Q: The target is a YlxR domain-containing protein: MHIGPVRTCVGCRLRAVDAELLRVVLVAGVLVPDPGRRRPGRGAWLHPDPECLRVAERRRAFPRALRVPGPLDVAAVREHLEQRLGT

The starting binder is a nanobody, numbered sequentially along its chain: QLQLVESGGGLVQPGGSLRLSCAASGFSDSKYFMAWVRQPHGKGLEYIATIVQDGSRIYYSDSVKGRFTISRDNAKNTLYLQMNSLKPEDTAMYYCARLNVDYDGYYWYKGQGTQVTVSS

The two are predicted to dock like this:
Amino acid sequence: MHIGPVRTCVGCRLRAVDAELLRVVLVAGVLVPDPGRRRPGRGAWLHPDPECLRVAERRRAFPRALRVPGPLDVAAVREHLEQRLGT
Amino acid sequence: QLQLVESGGGLVQPGGSLRLSCAASGFSDSKYFMAWVRQPHGKGLEYIATIVQDGSRIYYSDSVKGRFTISRDNAKNTLYLQMNSLKPEDTAMYYCARLNVDYDGYYWYKGQGTQVTVSS
Repeated sequence: MHIGPVRTCVGCRLRAVDAELLRVVLVAGVLVPDPGRRRPGRGAWLHPDPECLRVAERRRAFPRALRVPGPLDVAAVREHLEQRLGT
Repeated sequence: QLQLVESGGGLVQPGGSLRLSCAASGFSDSKYFMAWVRQPHGKGLEYIATIVQDGSRIYYSDSVKGRFTISRDNAKNTLYLQMNSLKPEDTAMYYCARLNVDYDGYYWYKGQGTQVTVSS
């Protein structure tokens, strides 16, 4: 068992090892999922759970975490979560 | 069948204008994040304009901001790029792209491209 870095979910604000979280980044102004953790730049971390996404969106957590003006559209992240859960 | 077909490229003098079109088929472009990307010969891709599904948010790269305008005509399922004040450094192959999201992340599905050449 490997214990990786601990990150805070921007939705529920609980800490978790990064293996349990989805990294999310901005590309060309679009909030996109980065499950491979390969995209450069600042990321936000999110439980791969629709409730955590809903809370993060309601609280405008992504603009704050990514240091950009907001709000940001979460549809691409939502679609990714739906494919993980409902595929 | 999913297709993106770009048109409207050509040769133009510096300071000129062009309007690119991207006809989408096999899907409704209003349901997807759409973008224009360009690739100068021998260089990497540059994302230059993005429009979200409902059109409420638009991104432009600093290299084109103020000169280019992305727009969408939902009735025609067509994405546009109005390019004004063209410069030689805008010379590139221009692609229309649709954001696709899957289990492994995301990728952009690109059309075949249309060449824009800005030269005296």

A: All structures and binding outcomes here come from computed models of the complex, not from measurements.

Q: Binder Arg57 rests on target Pro71 and hydrogen-bonds to its backbone, while binder Tyr106 touches target Val32 and hydrogen-bonds to Arg39. How would binding shift with R57F and Y106I?

A: It would likely weaken greatly. No reliable complex emerges. Neither new side chain can make those hydrogen bonds, which may explain it, though their effects can't be separated.

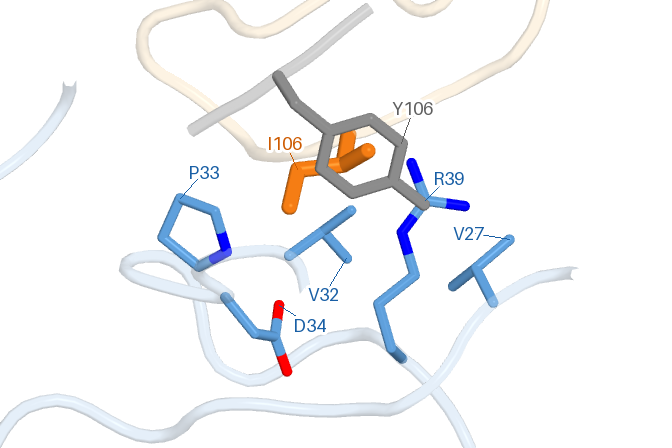
Y106I is shown with the old side chain gray, the new one orange, and target Val27, Val32, Pro33, Asp34 and Arg39 blue. Only one of the repeated predictions is pictured each time, with dashes for its possible hydrogen bonds; only those that persist from model to model count as bonds in the text.

Q: Binder Tyr59 lies against target Ala28 and Gly29. Does Y59W make the binder less sticky?

A: No, it is predicted to become stickier, and this variant becomes the parent sequence for further mutations. Trp59 covers the same loop residues, and binder Thr50 gains packing against Ala28. With so little side chain there, the loop probably suits a broader ring.

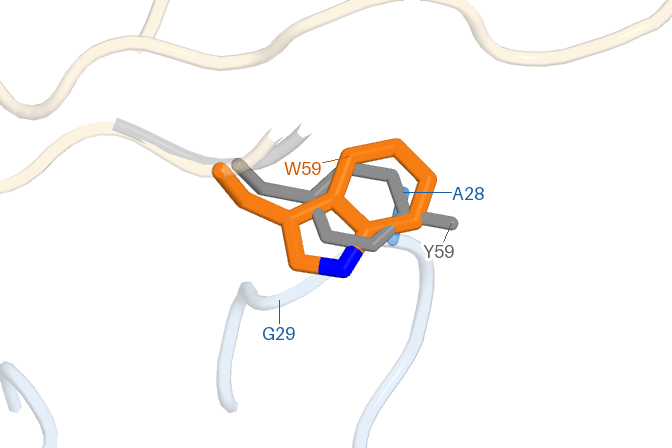
Y59W is shown beside target Ala28 and Gly29.

Q: Binder Phe33 touches target Val30, Asp73 and Ala75, and binder Asp102 hydrogen-bonds through its backbone to target His80. What do F33T and D102T do to affinity?

A: They raise predicted affinity, and both are kept. Thr33 touches only Val30, and Thr102 retains the backbone bond. Binder Gln53 reaches target Ala75, binder Asp54 nears target Asp73, and binder Arg57 trades packing on target Pro71 for a bond to Pro69's backbone. Removing the ring may let the neighbors settle differently, but either mutation could be responsible.

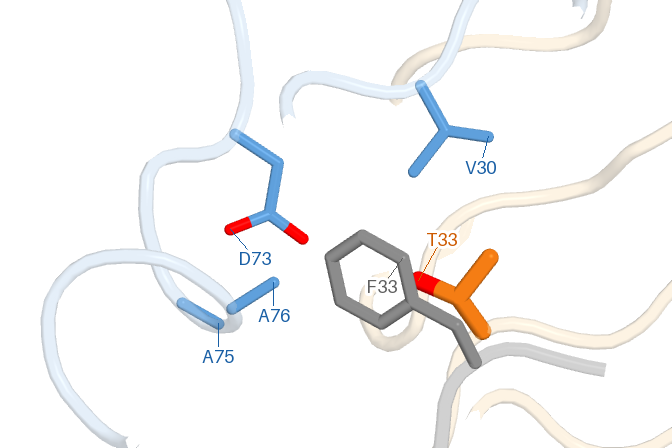
F33T is shown with target Val30, Asp73, Ala75 and Ala76.

Q: Binder Trp59 covers target Ala28 and Gly29. How would binding respond to the reversal, W59Y?

A: It would likely weaken. Tyr59 touches both residues, but binder Tyr47, Thr50 and Arg57 lose contacts with target Val27, Ala28 and Pro69, respectively. The larger ring seems to help seat its neighbors, and Trp59 stays.

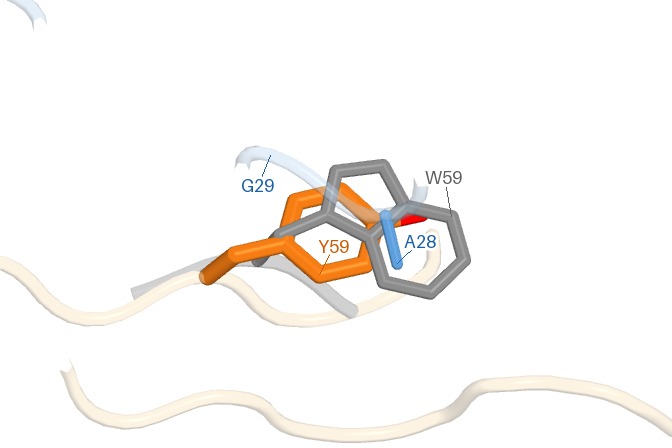
W59Y is shown beside target Ala28 and Gly29.

Q: Binder Thr50 touches target Ala28 and Val30 and hydrogen-bonds to Ala28's backbone. Is the T50V variant less sticky?

A: Yes, according to the prediction. Val50 keeps only the Val30 contact. Valine has nearly threonine's shape but no hydroxyl, so the missing hydrogen bond is the likely cause.

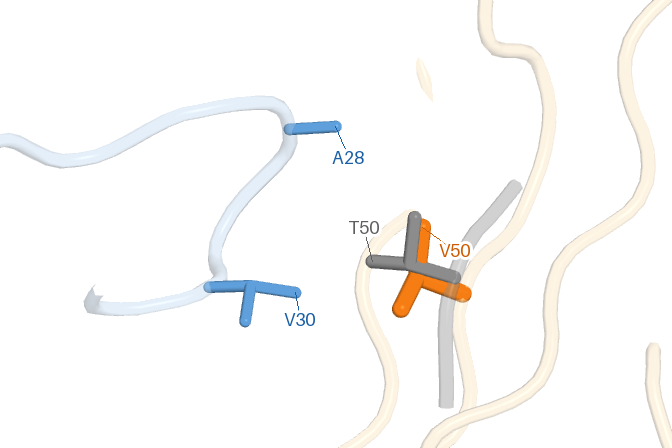
T50V is shown with target Ala28 and Val30.

Q: Binder Thr33 sits against target Val30. What does T33W do to affinity?

A: It sharply reduces predicted affinity. Trp33 touches target Val30 and Asp73, much as phenylalanine does, while binder Gln53 loses target Ala75 and binder Arg57 shifts from target Pro69 back to Pro71. Bulk here probably disturbs the surrounding fit.

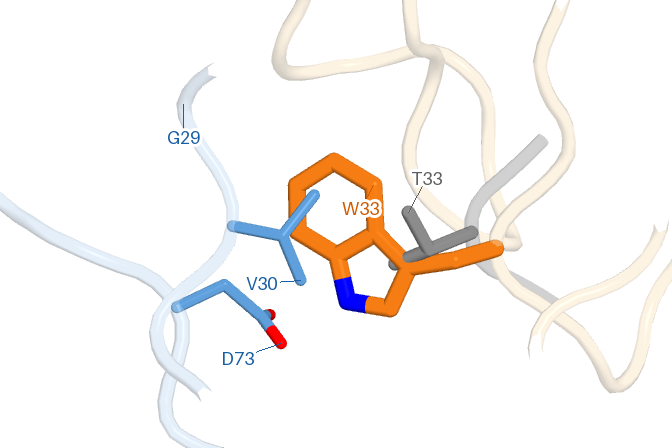
T33W is shown with target Gly29, Val30 and Asp73.

Q: Binder Val52 touches target Asp73. Binder Val101 nestles against target Ala76, Glu79 and His80, its backbone bonded to Gln83. How would binding shift with V52Y and V101Y?

A: It would likely fall steeply. The binder has no dependable placement, so its new contacts are unknown. One or both tyrosines may be too large for the space valine fills.

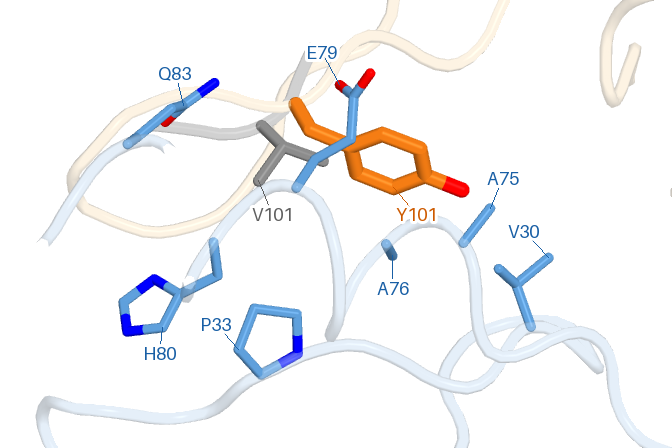
V101Y is shown with target residues including Ala76, Glu79, His80 and Gln83.

Q: Binder Asp54 lies near the like-charged target Asp73, and binder Leu99 grazes target Val30, Val32 and Ala76. Do D54R and L99V make the binder less sticky?

A: Yes, far less in the model, which leaves the binding arrangement uncertain. Reversing the charge looks attractive on paper, but arginine's length or the shortening at 99 may outweigh any benefit.

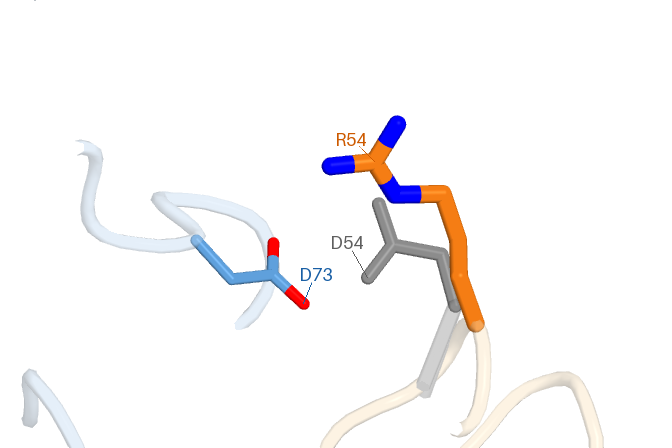
D54R, overlaid on the parent sequence's pose, is shown near target Asp73.

Q: Binder Thr33 contacts target Val30, and binder Thr102's backbone bonds to target His80. What do T33S and T102R do to affinity?

A: They are expected to reduce it. Arg102 keeps the backbone bond, but Ser33 makes no consistent contact. Threonine's methyl group may be needed to reach Val30, although arginine could also contribute to the loss.

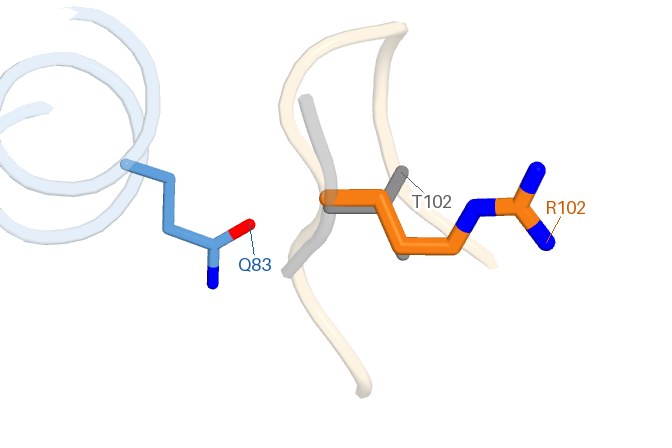
T102R is shown near target Gln83.

Q: Binder Thr50 holds target Ala28 and Val30, while binder Val101 meets the target helix at Ala76, Glu79, His80 and Gln83. How would T50W and V101L change binding?

A: It would probably weaken a great deal, and no trustworthy pose is found. Losing the hydroxyl and crowding either site are plausible causes.

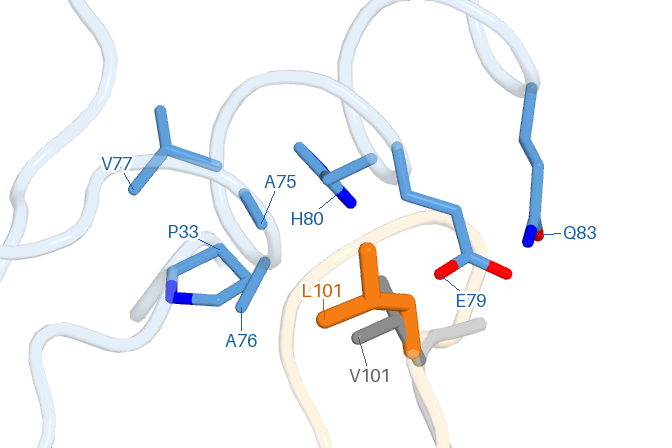
V101L, overlaid on the parent sequence's pose, is shown with target residues including Ala76, Glu79, His80 and Gln83.

Q: Binder Val52 leans on target Asp73, and binder Gln53 on target Ala75. With V52N and Q53S, is the binder less sticky?

A: No, it is modelled as stickier, and both join the parent sequence. Asn52 touches Asp73 and hydrogen-bonds to it, while Ser53 has no stable partner. Binder Asp54 is no longer close to Asp73, and binder Arg57 regains packing on target Pro71 but loses Pro69 and Leu72. A polar partner and less repulsion probably suit the target's carboxylate, though neither mutation is tested alone.

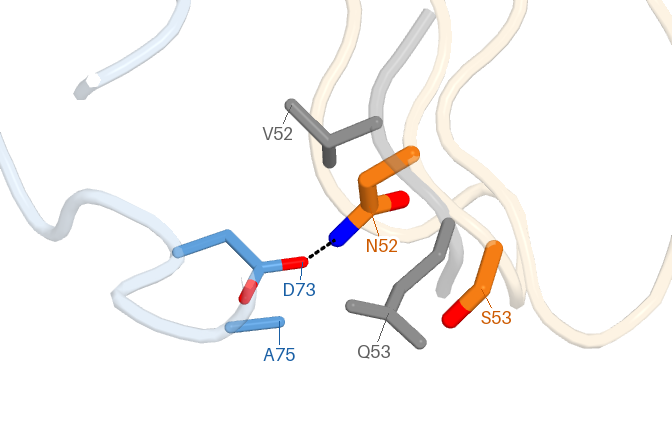
V52N and Q53S are shown with target Asp73 and Ala75.

Q: Binder Asp29 makes no lasting target contact, and binder Arg57 rests on target Pro71, bonding to its backbone. What do D29I and R57I do to affinity?

A: They raise computed affinity, and both are carried forward. Ile57 gives up the hydrogen bond but lies along target Pro71, Leu72 and Asp73, while Ile29 still has no regular contact. The wider packing is the likelier explanation, but an indirect effect of Ile29 remains possible.

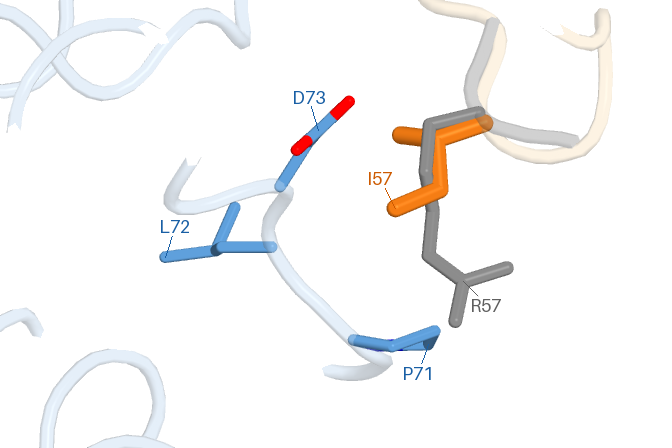
R57I is shown with target Pro71, Leu72 and Asp73.

Q: Binder Gly105 just brushes target Pro33 and Pro35. How would binding shift with G105M?

A: It would likely weaken. Met105 only skims Pro35. Binder Tyr103 gains a backbone bond to target His80, but binder Leu99 loses target Val32. Glycine may allow a loop shape that a longer side chain hinders.

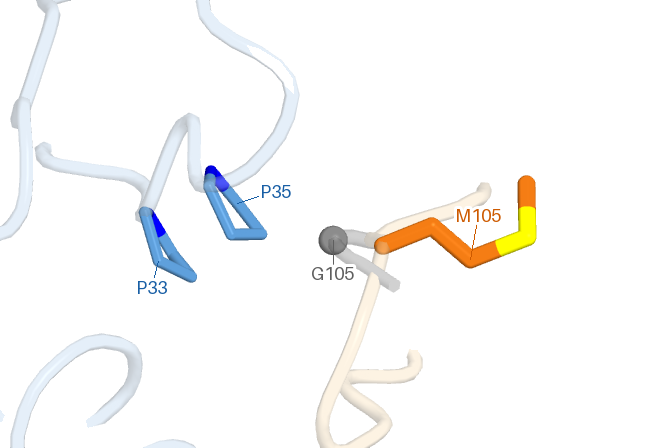
G105M is shown with target Pro33 and Pro35.

Q: With binder Trp59 on target Ala28 and Gly29, and binder Gly105 at the edge of target Pro33 and Pro35, do W59M and G105I make the binder less sticky?

A: Yes, predicted binding is much weaker. The complex is too uncertain to read contacts from, but losing the flat ring, the flexible glycine or both could be to blame.

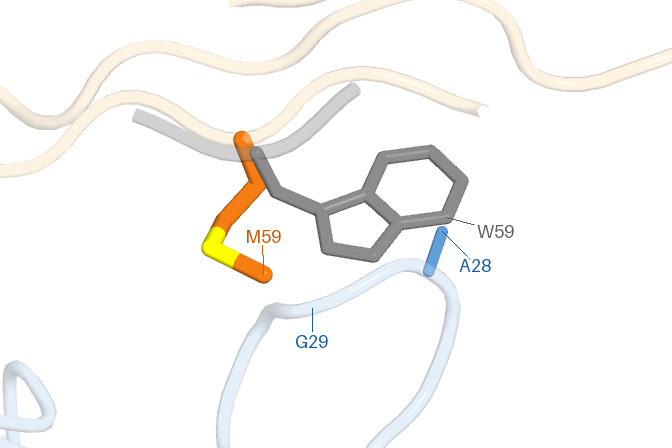
W59M is shown beside target Ala28 and Gly29.

Q: Binder Leu99 touches target Val32, and binder Trp59 still covers target Ala28 and Gly29. What do W59Q and L99M do to affinity?

A: They greatly reduce predicted affinity. Gln59 keeps only Gly29, while Met99 touches target Val30 and Val32 and binder Tyr106 gains target Val27. Those additions probably can't replace the ring's coverage, and methionine may carry its own cost.

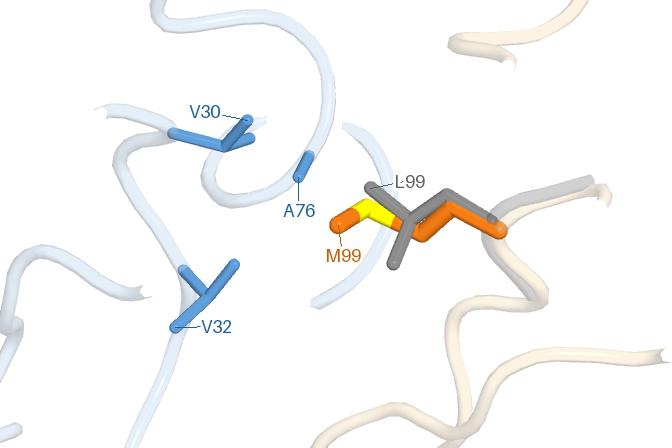
L99M is shown with target Val30, Val32 and Ala76.

Q: Binder Ser53 hardly reaches target Asp73, and binder Leu99 sits on target Val32. How would binding shift with S53T and L99F?

A: It would probably weaken. Thr53 finds no steady partner, while Phe99 spans target Val30, Val32 and Ala76. Binder Tyr106 and Trp108 gain target Val27 and Val30, respectively, but binder Thr33 loses Val30. The ring may displace Thr33, though the contacts don't settle the cause.

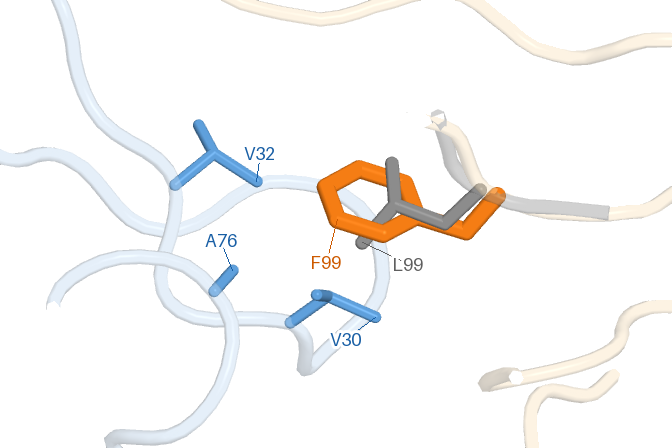
L99F is shown with target Val30, Val32 and Ala76.

Q: Which variant ranks highest overall?

A: The one carrying D29I, F33T, V52N, Q53S, R57I, Y59W and D102T. It has a confidently modelled interface and is predicted to bind far better than the starting binder.

Its sequence is: QLQLVESGGGLVQPGGSLRLSCAASGFSISKYTMAWVRQPHGKGLEYIATINSDGSIIWYSDSVKGRFTISRDNAKNTLYLQMNSLKPEDTAMYYCARLNVTYDGYYWYKGQGTQVTVSS

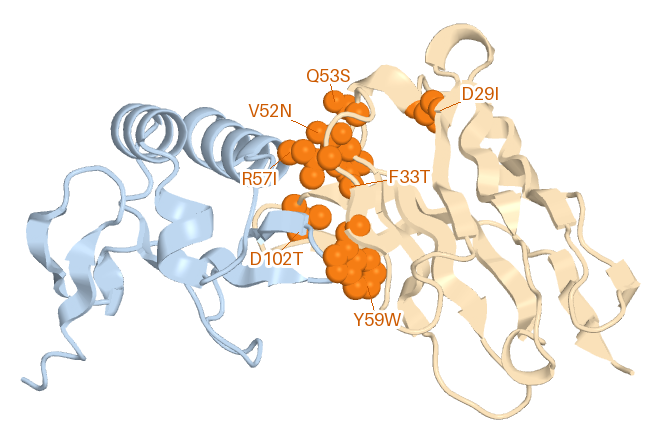
The whole final complex is shown with the target pale blue, the binder pale orange and side chains that differ from the start as orange spheres.

Q: What does this target want from a binder?

A: Along target Val27 to Val30, the predictions favor the binder's broad Trp59 ring, Tyr47 alongside it, a hydroxyl at Thr50 for Ala28's backbone, and compact Thr33 against Val30. At target Pro71 to Asp73, they favor the binder's nonpolar Ile57 and hydrogen-bonding Asn52, though each arrives with a second mutation.

Binder Val101, Thr102 and Tyr103 hold the target helix from Ala76 to Arg84 through packing and backbone bonds. Binder Leu99 and Tyr106 cover target Val32, and the tyrosine also bonds to target Arg39.

Single mutations in the models argue against a bulky ring at binder position 33, losing the hydroxyl at 50, a smaller ring at 59 and a long side chain at 105. Paired mutations suggest, less firmly, keeping Leu99, Val101 and Tyr106. Overall, the predictions favor side chains matched in size and polarity to their patch over those that merely touch more of the target.